Q: A tyrosine sits on a strand near the N terminus of this target, a CENP-V/GFA domain-containing protein from Gammaproteobacteria. How does the starting nanobody meet it?

Target: MVNKYYGSCLCGRVSYEVSGDFDAFYLCHCSRCQKDTGSAHAANLFAKAGRLVWLKGEADVTHYQHPGSLHTKSFCQCCGSALPSFSESINCVVVPAGSLDTPIPVTPTAKIFVANCAAWSADLSNVPSFDALPGQAKRDPK

Starting nanobody: DVQLQESGGGLVQAGGSLRLSCAASGSITSFTVIGWWRQAPGKEREFVARILSSGDIALADSVKGRFTISIDSAENTLALQMNRLKPEDTAVYYCFAVLGGGYWGQGTQVTVSS

This is the structural model for those sequences.
Amino acid sequence: MVNKYYGSCLCGRVSYEVSGDFDAFYLCHCSRCQKDTGSAHAANLFAKAGRLVWLKGEADVTHYQHPGSLHTKSFCQCCGSALPSFSESINCVVVPAGSLDTPIPVTPTAKIFVANCAAWSADLSNVPSFDALPGQAKRDPK
Amino acid sequence: DVQLQESGGGLVQAGGSLRLSCAASGSITSFTVIGWWRQAPGKEREFVARILSSGDIALADSVKGRFTISIDSAENTLALQMNRLKPEDTAVYYCFAVLGGGYWGQGTQVTVSS
Repeated sequence: MVNKYYGSCLCGRVSYEVSGDFDAFYLCHCSRCQKDTGSAHAANLFAKAGRLVWLKGEADVTHYQHPGSLHTKSFCQCCGSALPSFSESINCVVVPAGSLDTPIPVTPTAKIFVANCAAWSADLSNVPSFDALPGQAKRDPK
Repeated sequence: DVQLQESGGGLVQAGGSLRLSCAASGSITSFTVIGWWRQAPGKEREFVARILSSGDIALADSVKGRFTISIDSAENTLALQMNRLKPEDTAVYYCFAVLGGGYWGQGTQVTVSS
């Protein structure tokens, strides 16, 4: 049985299919992942026996290798959205969780590199939650 | 913005057949992907079948030979013909499409009694 997952970039120029099973789902808090995403962590799924196929817009995918490191990033050159890549160093398809349009069948395996986490993100348990913008439920963004 | 609406679900005895339809608000032939997923009680939503804009069709192994997926471009609908139904086919069936981003229907219940 071969599972299939579908994803896209924000502007819609790029679409992809990943076939296979995800072996791990990591939330990586290292400084490079923070810089790469502009956020507390990168959320990536890993498929060792996976296959990545670009369905639309492969020419708009940019691949970046950070000099002197194993850190790589694939993204849409039009909208900047993170997109999957094949990592030769770990022989694995790497999928940004947020790029998927189909359900993710696994929960995160671990948070990794938490010793490097940004101080503002270390404990969010007391941060208030709102269904929409703070203070005005009827101003709902869609 | 794409709206998808499933229909055709219901109760059927094992060995029976059902035909699901999915109506789309946009031109169905413009979608990069259109297909069916299902979710059984207490389980994760799983792939059933899809058609790519190229016309390429894929089905899950558990339904090959029993289910047929097709597009009716005149009616602007996606269909899933389900034959030789088994109790393990019992699930909510969801229509899914990609046009720039992913869109889901509300789901239609299929129940197969033994």

A: That tyrosine is Y6, and binder V33, W37 and R50 lie against it. Binder T32 and L52 cover target L55, while F96 and W104 meet the target loop at D101 and T102. All structures and outcomes here are model predictions, untested by experiment. Each step is made on the template, the best design so far, and compared with it.

Q: What do the binder substitutions L52I and F96D do?

A: Predicted affinity is far lower, so neither is kept. In the template, CDR2 L52 touches target L55, and CDR3 F96 rests on target D101 and T102. The variant has no reliable pose, but trading a ring for a carboxylate beside acidic D101 plausibly costs packing and adds repulsion.

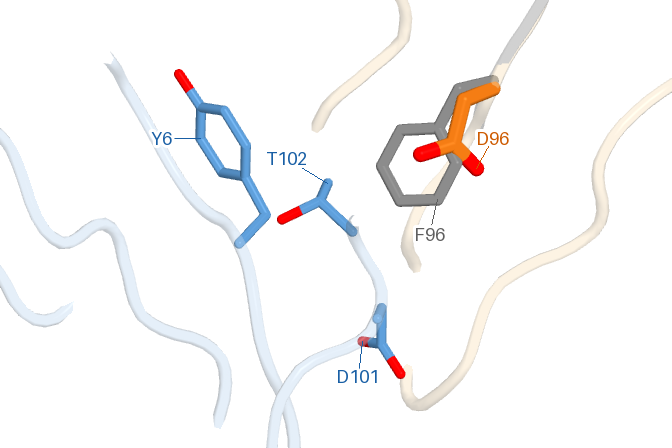
F96D laid onto the template's pose near target Y6, D101 and T102, with the old side chain gray, the new orange and target residues blue. In every panel, a dashed line is a polar contact in that particular model; the text counts only contacts that most of the models share.

Q: And F96Y with G101A?

A: Predicted binding is greatly reduced, and the template stays. Tyrosine adds a hydroxyl to the ring facing the target loop, and alanine adds a methyl where binder G101 grazes target S8 and D101. Crowding or lost CDR3 flexibility could be responsible, though the variant cannot be placed confidently.

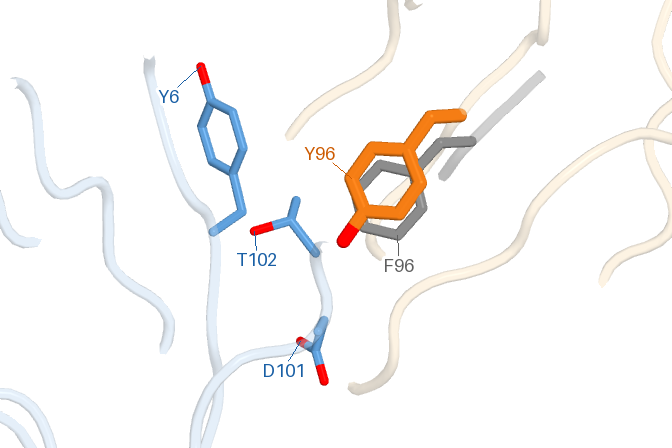
F96Y beside target Y6, D101 and T102.

Q: What about G101K and G102K?

A: This is a much poorer predicted binder and is dropped. Both CDR3 glycines lightly touch target D101, so lysines might seem complementary, yet no dependable complex emerges. The loop may not accommodate two long, charged side chains.

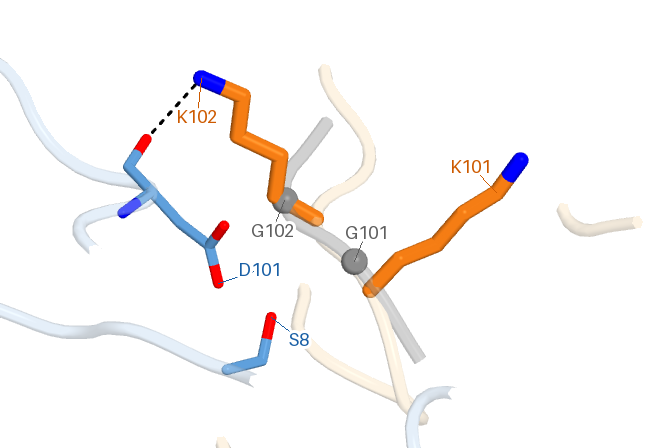
G101K and G102K with target S8 and D101.

Q: How does R50N fare with G102K?

A: The pair is predicted to be very harmful and is discarded. R50 in CDR2, though close to positive target K4, forms a salt bridge with target E17 and a hydrogen bond with Y6. The new pose is uncertain, but short, neutral asparagine cannot replace that bridge. The lysine may also contribute.

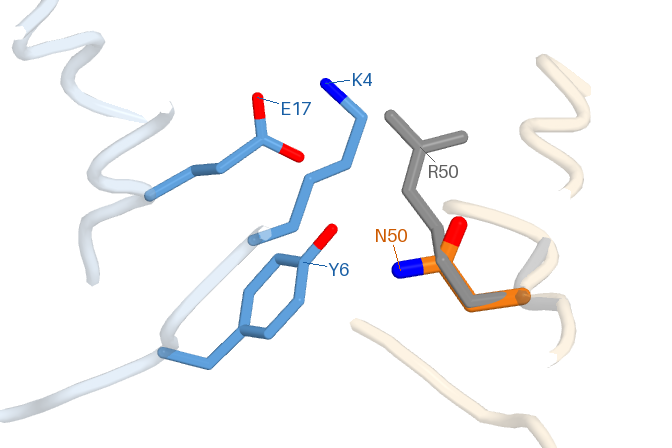
R50N laid onto the template's pose, with target K4, Y6 and E17.

Q: And R50I with G102N?

A: Predicted affinity is again far lower, leaving the template as it is. Isoleucine offers target E17 no charge, and asparagine adds bulk near target D101. Without a trustworthy pose or a single substitution, their effects cannot be separated.

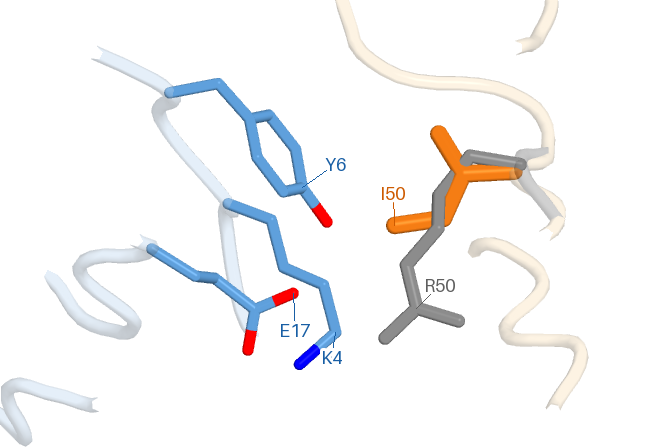
R50I overlaid on the template's pose among target K4, Y6 and E17.

Q: What happens with F96L and G100L?

A: They are predicted to impair binding severely and are set aside. Leucine replaces the flat ring against target D101 and T102, and binder G100, whose backbone hydrogen-bonds to target S8, gains a side chain. No convincing arrangement shows which change matters.

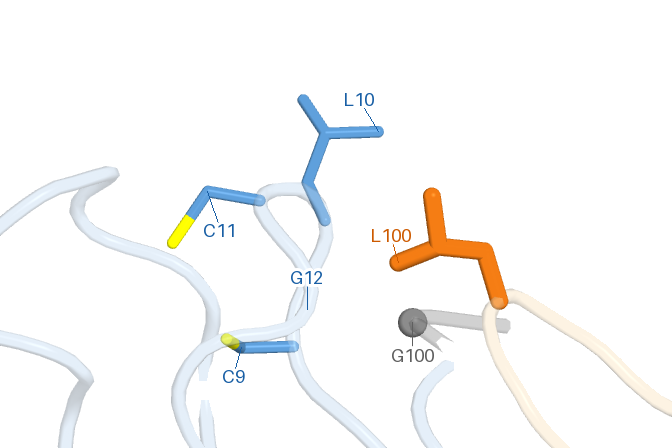
G100L with target C9, L10, C11 and G12.

Q: What about S53N and V98Y?

A: Predicted binding is improved, and this becomes the template. In CDR3, V98 only brushes target S15, whereas Y98 lies against target Y6 and D101 and hydrogen-bonds to D101 and the G7 backbone. Binder position 53 has no steady contact before or after, so the tyrosine is the likelier contributor.

The framework contacts shift too. Binder R45 and F47 gain backbone hydrogen bonds to target N3, and E46 meets target M1. Binder W37 and R45 leave target T102 and P103, and R50 loses its hydrogen bond to Y6.

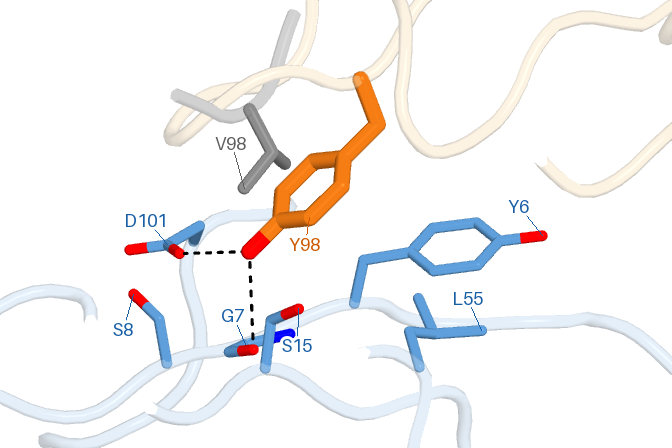
V98Y among target Y6, G7, S8, S15, L55 and D101.

Q: How do L52I and G101N fare?

A: They give a better predicted binder, and both carry forward. Isoleucine keeps leucine's hydrophobic contact with target L55. N101 gives up glycine's faint touch on target D101, and a contact between binder A60 and target M1 disappears. These contacts do not explain the gain.

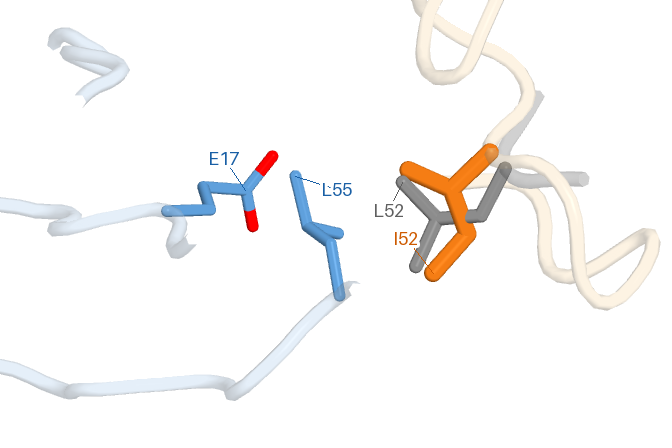
L52I beside target E17 and L55.

Q: And V33L with I52E?

A: Predicted affinity is much lower, so the template stands. V33 in CDR1 rests on target Y6, and I52 on target L55. The variant's placement is unresolved, but leucine may crowd the ring, and glutamate would put negative charge against a hydrophobic patch near target E17.

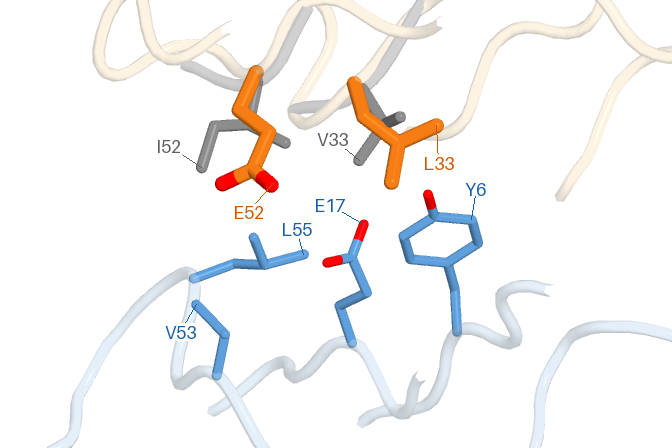
V33L and I52E laid onto the template's pose, with target Y6, E17, V53 and L55.

Q: What do T32A and F96S do?

A: They are predicted to be strongly harmful and are not kept. A32 still touches target L55, now joined by binder V33 and Y98. However, S96 loses the ring's contacts with target Y6 and T102. The backbone bonds to target N3 also go, as does R50's packing against target K4. The missing ring seems the likelier cause.

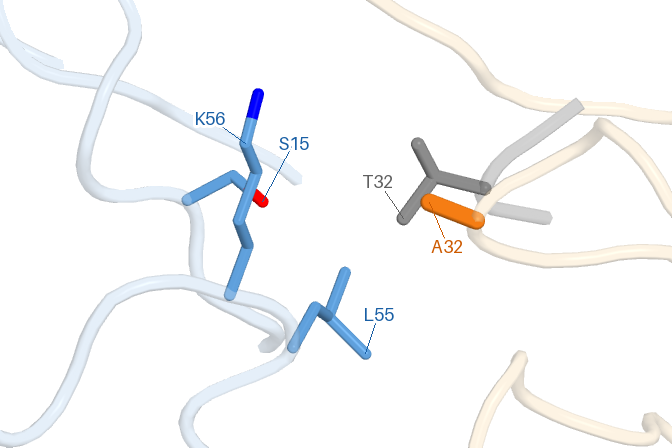
T32A with target S15, L55 and K56.

Q: What about the reversions N53S and Y98V?

A: Predicted binding is sharply reduced, so N53 and Y98 remain. In this template, binder N53 hydrogen-bonds to the backbone of target L55, and Y98 links target Y6, G7 and D101. The variant has no credible pose, perhaps because the shorter side chains cannot reach those partners.

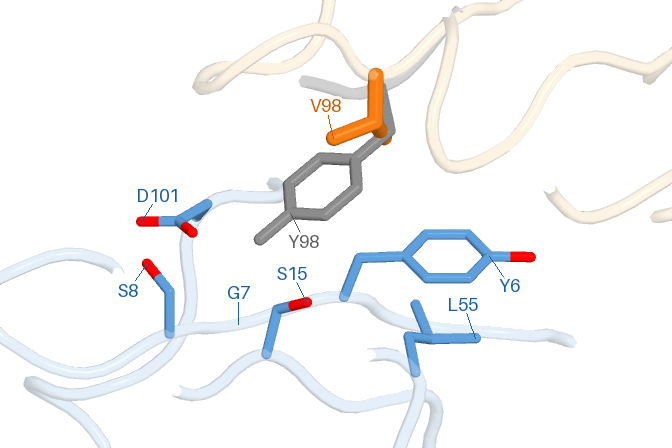
Y98V overlaid on the template's pose, with target Y6, G7, S8, S15, L55 and D101.

Q: And L99D with G100L?

A: Predicted affinity is higher, and both join the template. L99 has no steady partner, while D99 forms a salt bridge with target K56. G100 only skims target S8 and D101, while L100 settles against target G12. Either gain could outweigh binder F96 losing contact with target T102. G100L's acceptance here casts suspicion on its earlier partner F96L, although the template differs.

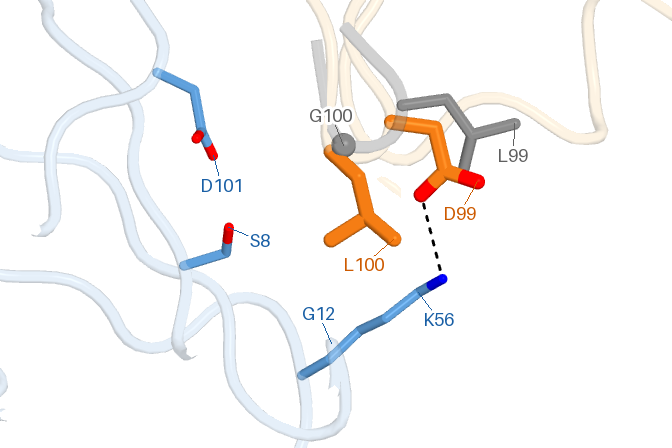
L99D and G100L with target S8, G12, K56 and D101.

Q: How about R50K and L100F?

A: The result is a far poorer predicted binder, which is rejected. Lysine keeps the charge but lacks arginine's broad guanidinium group, which may matter between target K4 and E17. Phenylalanine may be too bulky against target G12. No reliable pose settles the question.

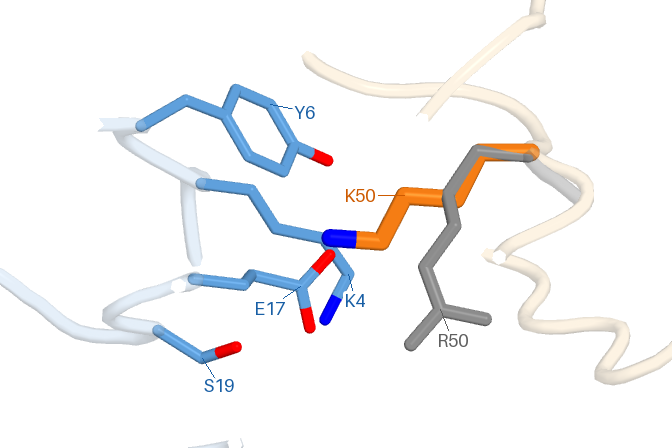
R50K laid onto the template's pose, with target K4, Y6, E17 and S19.

Q: What follows from Y98R and D99L?

A: They are predicted to impair binding greatly, and neither stays. Leucine cannot keep the salt bridge to target K56. Arginine could in principle pair with target D101, but may not reproduce tyrosine's fit against Y6 and G7. The variant's own contacts are uncertain.

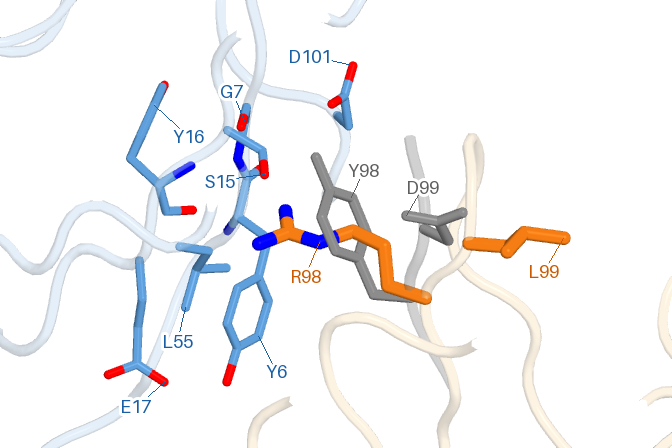
Y98R and D99L overlaid on the template's pose, with target Y6, G7, S15, Y16, E17, L55 and D101.

Q: And F96S with Y98F?

A: Predicted affinity is far lower, and the template is retained. F98 lies against target Y6, D101 and T102 but, lacking the hydroxyl, loses the hydrogen bonds to G7 and D101. S96 no longer reaches Y6. Binder L100 trades target G12 for a backbone bond to S8, W104 gains target P103, and R50 stops packing against target K4. Both substitutions plausibly contribute.

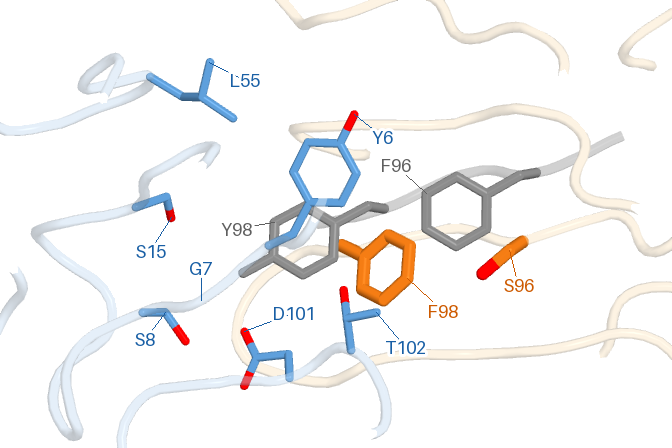
F96S and Y98F with target Y6, G7, S8, S15, L55, D101 and T102.

Q: Which design is best overall?

A: The one carrying L52I, S53N, V98Y, L99D, G100L and G101N. It is a far better predicted binder than the start, with a confidently modelled interface.

Its sequence: DVQLQESGGGLVQAGGSLRLSCAASGSITSFTVIGWWRQAPGKEREFVARIINSGDIALADSVKGRFTISIDSAENTLALQMNRLKPEDTAVYYCFAYDLNGYWGQGTQVTVSS

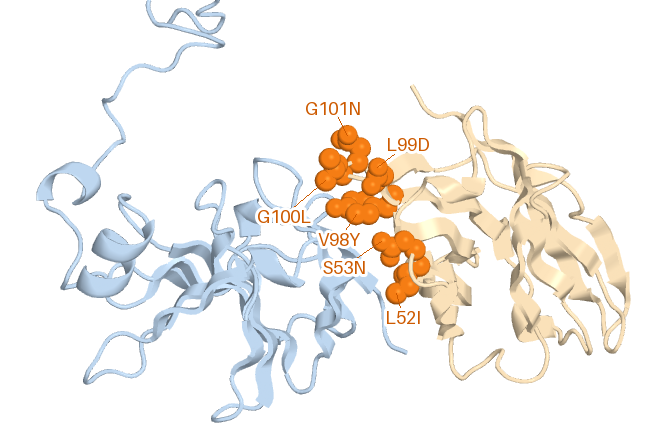
The whole final complex, with the target pale blue, the binder pale orange and side chains that differ from the start as orange spheres.

Q: What does this target want from a binder?

A: Since substitutions come in pairs, individual preferences are inferred. The predictions favor surrounding target Y6 with binder V33, W37, F96 and Y98, with the tyrosine also hydrogen-bonding to target G7 and D101. Around target L55, they favor T32, hydrophobic I52 and an N53 that reaches the backbone. Binder R50 and D99 complement the charges of target E17 and K56, L100 covers target G12, and the framework holds the target's N terminus.

They disfavor the tested pairs that replace F96, Y98 or R50, even with similar residues, and those that put glutamate at binder position 52 or lysines at 101 and 102.